Client: The target is a putative GCN5-related N-acetyltransferase from Actinomycetes: MSEIKIKLADFDDPDVQRLVTANLRDLSERYGGTGDDTPISGADFTPPNGAFLVASLDGKLIGSAGWRRHGASDAELKRMFTLAEARGRGVARRMLAAIEESAREAGCSRVILETGDKQPEAIALYESAGYVRIEDFGFYAGHEGVLSYAKPL

The starting design is a 75-residue minibinder: EPIPINSHVTDPVALRKQARAAELLAIVLRRKGIDYSNMTVKDTFPDGGDYILVVKEGDEFEFFSLKKLEKEAAQ

Where does it sit?

Consultant: Binder strand 3 runs along the target's first strand, around I6. Binder side chains also meet the target helix carrying R93, R94, A98 and E101. All structures and binding effects here come from a prediction model, not from laboratory measurement.

Client: With the start as the reference, our running best, what does the swap F61Q do?

Consultant: It makes a far poorer predicted binder. Binder F61, on strand 3, forms a backbone hydrogen bond with target I6 and rests against target I6, L53, A98 and E101. With glutamine, no reliable complex emerges. Its backbone could make the same bond, so the missing ring is the likely cause.

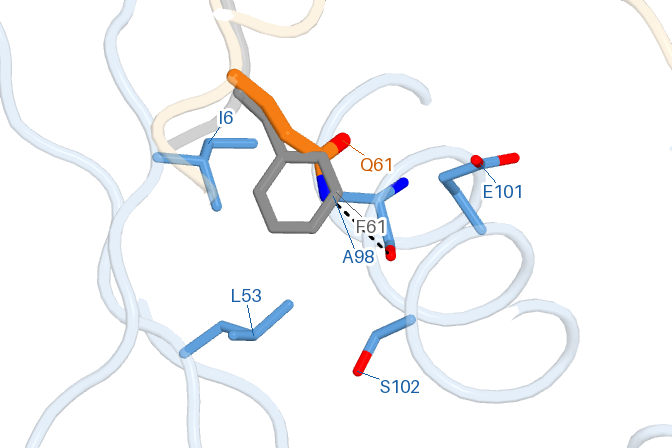
F61Q beside target I6, L53, A98 and E101, with the old side chain gray, the new one orange and target residues blue. Dashes in these pictures mark polar contacts in a single prediction; the text follows the consensus of the predictions, so the two can differ.

Client: What about D47Y+F63K?

Consultant: It is predicted to bind far worse. Binder D47, on strand 1, touches target R93 and forms a salt bridge with R94, while binder F63, on strand 3, lies against target I6 and R94. The variant cannot be placed confidently. Lysine near an arginine may be unfavorable, but this step doesn't separate the swaps.

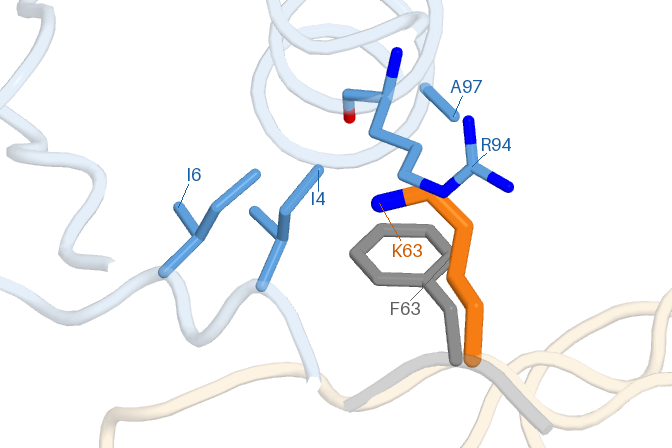
F63K, overlaid on the reference pose, near target I4, I6, R94 and A97.

Client: And F61N?

Consultant: It underperforms badly in silico, with no dependable pose. Asparagine is small and polar, and probably cannot replace the ring's nonpolar contact with target I6, L53 and A98.

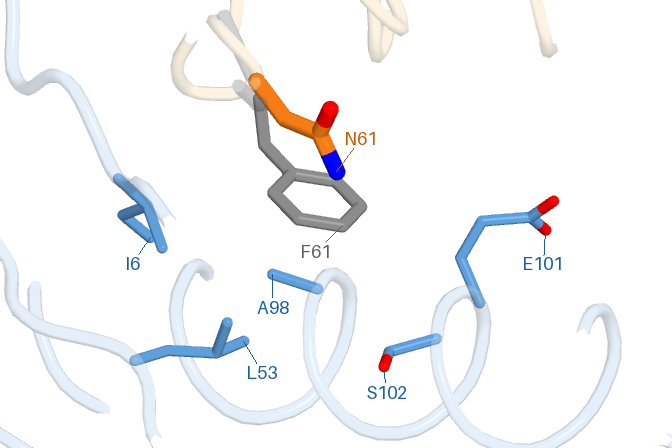
F61N, overlaid on the reference pose, near target I6, L53, A98 and E101.

Client: How does F63M fare?

Consultant: It is a much poorer predicted binder, and its placement is uncertain. Methionine is still hydrophobic, which suggests that the surface at target I6 and R94 also needs the ring's shape. A flat aromatic face can lie along an arginine in a way a flexible chain cannot.

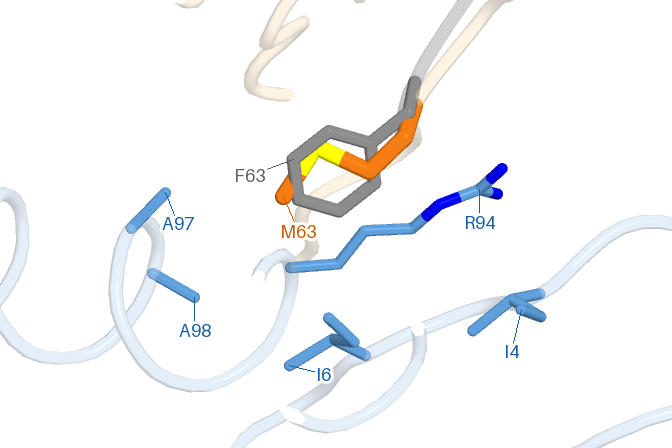
F63M beside target I4, I6, R94, A97 and A98.

Client: What happens with binder L53E+E60D?

Consultant: That pair is predicted to bind far worse. In the reference, binder L53 on strand 2 touches target E101, and binder E60 on strand 3 touches target K7. The variant has no trustworthy pose. A new acid facing E101 could be repelled, though shortening residue 60 may also matter.

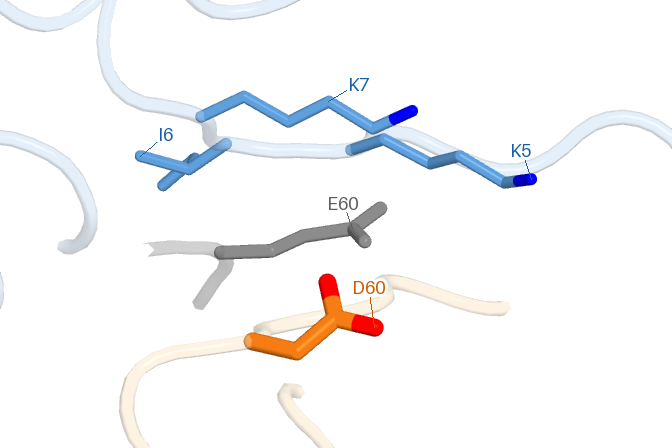
E60D beside target K5, I6 and K7.

Client: And D47E+F63M?

Consultant: It underperforms heavily in silico, without a settled position on the target. Glutamate keeps the charge that pairs with target R94, and F63M alone already does comparable damage, so this says little about D47E.

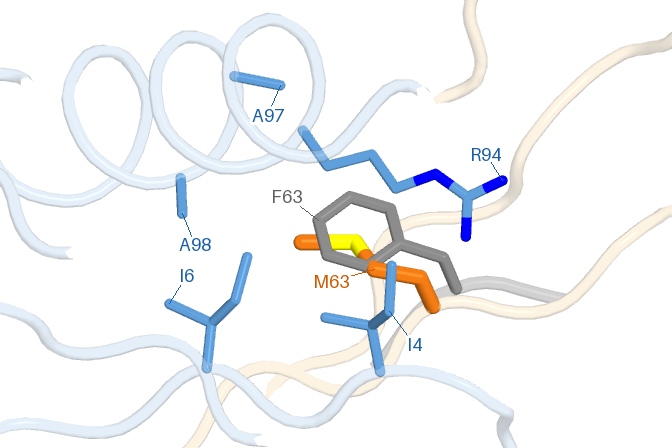
F63M from this pair, near target I6, R94 and A97.

Client: What does F61I+F63V do?

Consultant: It gives a far poorer predicted binder, with no convincing complex. Both rings around target I6 become smaller, branched side chains. These generally suit strands, but presumably cannot fill the same space.

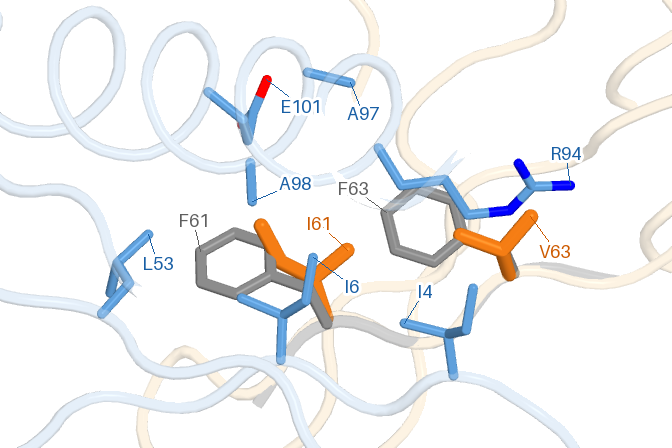
F61I+F63V, overlaid on the reference pose, near target I6, L53, R94, A98 and E101.

Client: How about V28I+D47E?

Consultant: It outperforms the start in silico and becomes the reference. Binder residue 28, in helix 1, has no lasting target contact before or after. Binder E47 still touches target R93 but loses the salt bridge to R94. These contacts don't explain the gain, and neither swap can take sole credit.

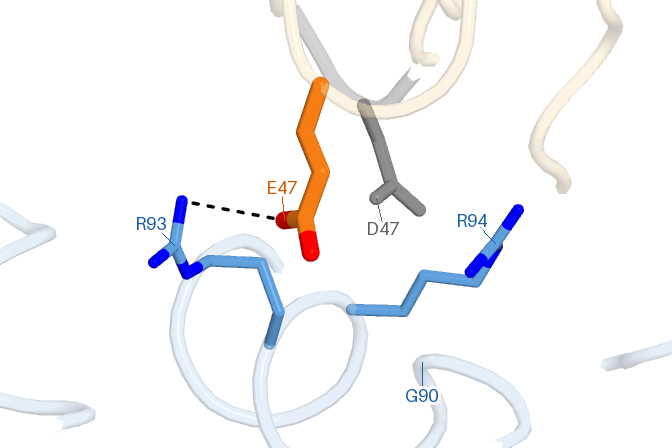
D47E beside target G90, R93 and R94.

Client: What comes of F61M+F63M?

Consultant: It is predicted to bind much worse than the new reference. There, binder F61 retains its contacts, while F63 meets target I6, R94 and A97 and hydrogen-bonds through its backbone to target S2. With methionines, no reliable pose appears, again suggesting that hydrophobicity alone is insufficient.

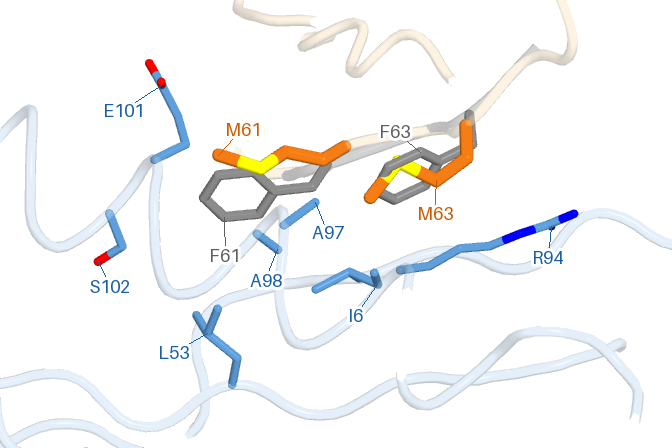
F61M+F63M beside target I6, L53, R94, A98 and E101.

Client: And E60W?

Consultant: It is a poorer predicted binder. Binder E60 only grazes target I6 and K7, whereas tryptophan lies against K5 and K7. Perhaps the added contact doesn't repay the loss of a negative charge near two lysines.

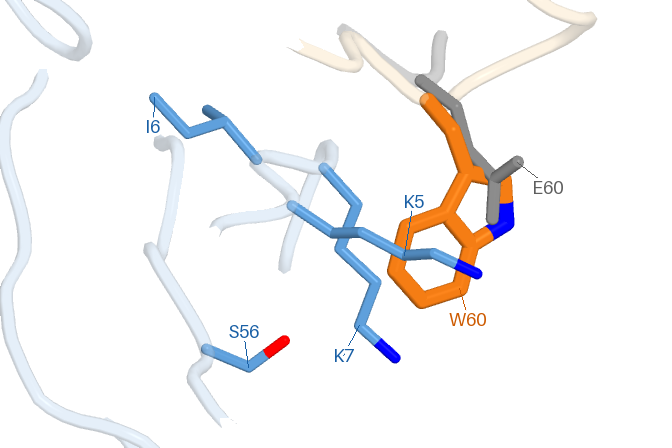
E60W beside target K5, I6, K7 and S56.

Client: What does E47M do?

Consultant: It is predicted to bind far better and becomes the reference. Binder E47 touches target R93, while methionine reaches G90 as well. A flexible nonpolar chain plausibly suits the arginine's hydrocarbon stem and the space beside glycine.

Contacts shift elsewhere too. Binder K56 gains a salt bridge with target E105, binder E60 meets target K5, and binder D43 comes near the like-charged target E100. Binder L53 leaves target E101, and binder D59 loses its packing and backbone hydrogen bond with target L8. The benefit may therefore not be entirely local.

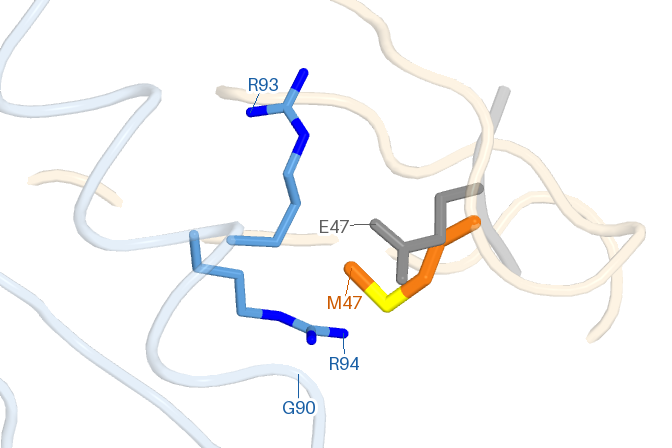
E47M beside target G90, R93 and R94.

Client: How does H8P+F45Y fare?

Consultant: It performs about the same in silico, so the reference stays. Binder loop residue 8 touches target R104 either way. On strand 1, binder F45 covers target R93, R94 and A97, and tyrosine keeps R93 and A97. Binder K56 also gains packing against target E105. The swaps seem tolerated together.

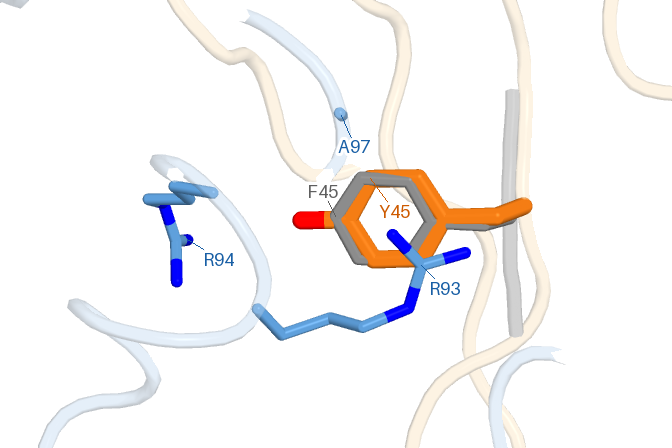
F45Y beside target R93, R94 and A97.

Client: And F45D+F63Q?

Consultant: That is a far poorer predicted binder, with no assured placement. It removes both rings touching target R94, along with their packing on R93, A97 and I6. Aspartate might seem suited to the arginines, but apparently cannot compensate. Its own effect is unclear, since position 63 is already sensitive.

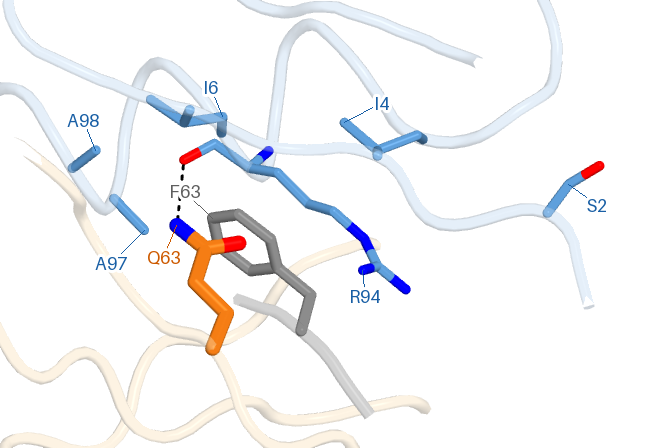
F63Q beside target S2, I6, R94 and A97.

Client: What about V54I+K68R?

Consultant: It underperforms the reference in silico. On strand 2, binder V54 just brushes target A97, and isoleucine makes fuller contact. In helix 2, binder K68 hardly reaches target E3, and arginine forms a salt bridge with it. Binder I28 also meets target M1. These added contacts don't account for the decline.

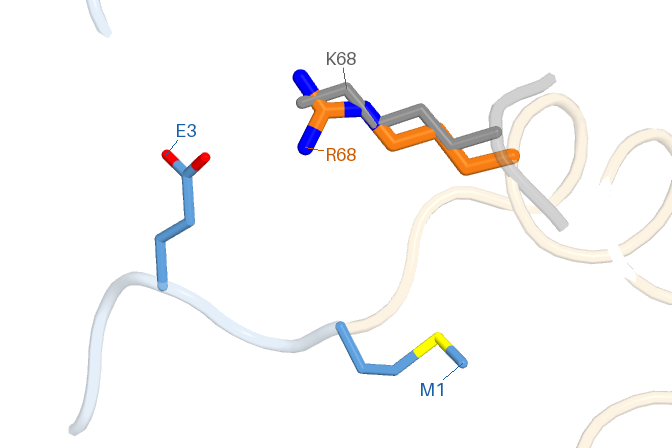
K68R beside target M1 and E3.

Client: What happens with M47A+K56A?

Consultant: It is predicted to bind worse. Neither alanine keeps a steady contact, so binder residue 47 gives up target G90 and R93, and residue 56, on strand 2, gives up its salt bridge to target E105. Binder E60 also leaves target K5, while binder I52 meets target R94. Either truncation could be responsible.

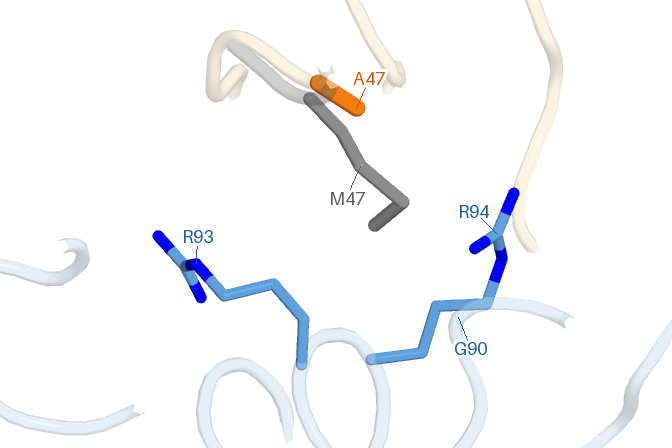
M47A beside target G90, R93 and R94.

Client: And E62F?

Consultant: It is predicted to bind about equally well, and the reference stays. Binder residue 62, on strand 3, touches target S2 and K5 with either side chain, so a ring seems to add little there.

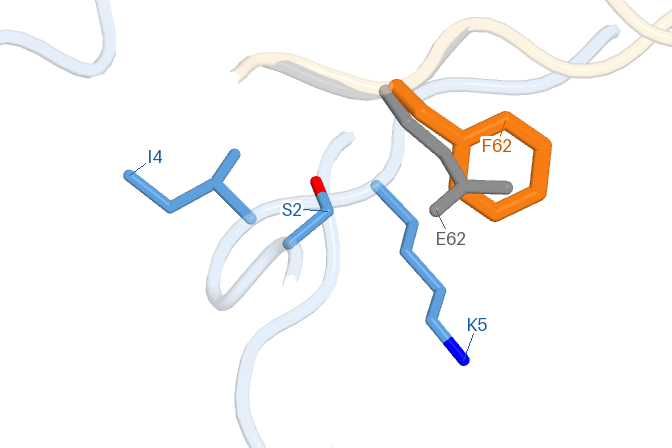
E62F beside target S2, I4 and K5.

Client: Which design comes out best overall?

Consultant: The one carrying V28I+D47M relative to the start, which it far outperforms in silico: EPIPINSHVTDPVALRKQARAAELLAIILRRKGIDYSNMTVKDTFPMGGDYILVVKEGDEFEFFSLKKLEKEAAQ

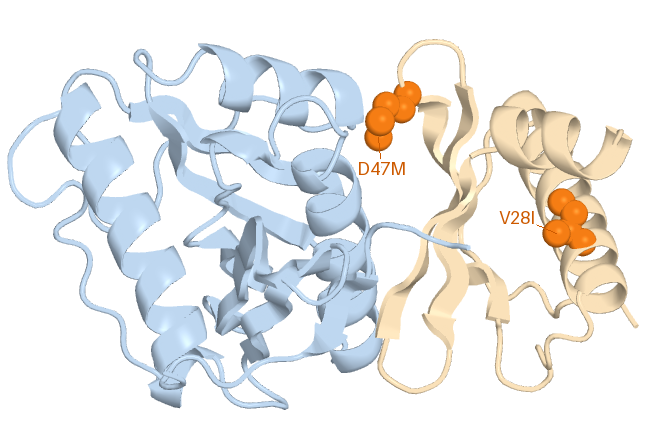
The final complex, with the target pale blue, the binder pale orange and the changed side chains, I28 and M47, as orange spheres.

Client: So what does this target want from a binder?

Consultant: The predictions favor a strand paired with the target's backbone at I6, carrying phenylalanine at binder positions 61 and 63, against target A98 and E101 and target I6 and R94 respectively. At binder position 47 they favor methionine over glutamate, giving nonpolar reach toward target G90 and R93. The best design also has an aromatic residue 45 over target R93 and A97, and binder K42 and K56 paired with target E101 and E105, though no step isolates their contributions.

The predictions argue against polar or nonaromatic replacements at binder 61 and 63, tryptophan at 60 and, less certainly, acids at 45 and 53. Extra contacts alone don't ensure a better predicted binder, and keeping the two rings comes first.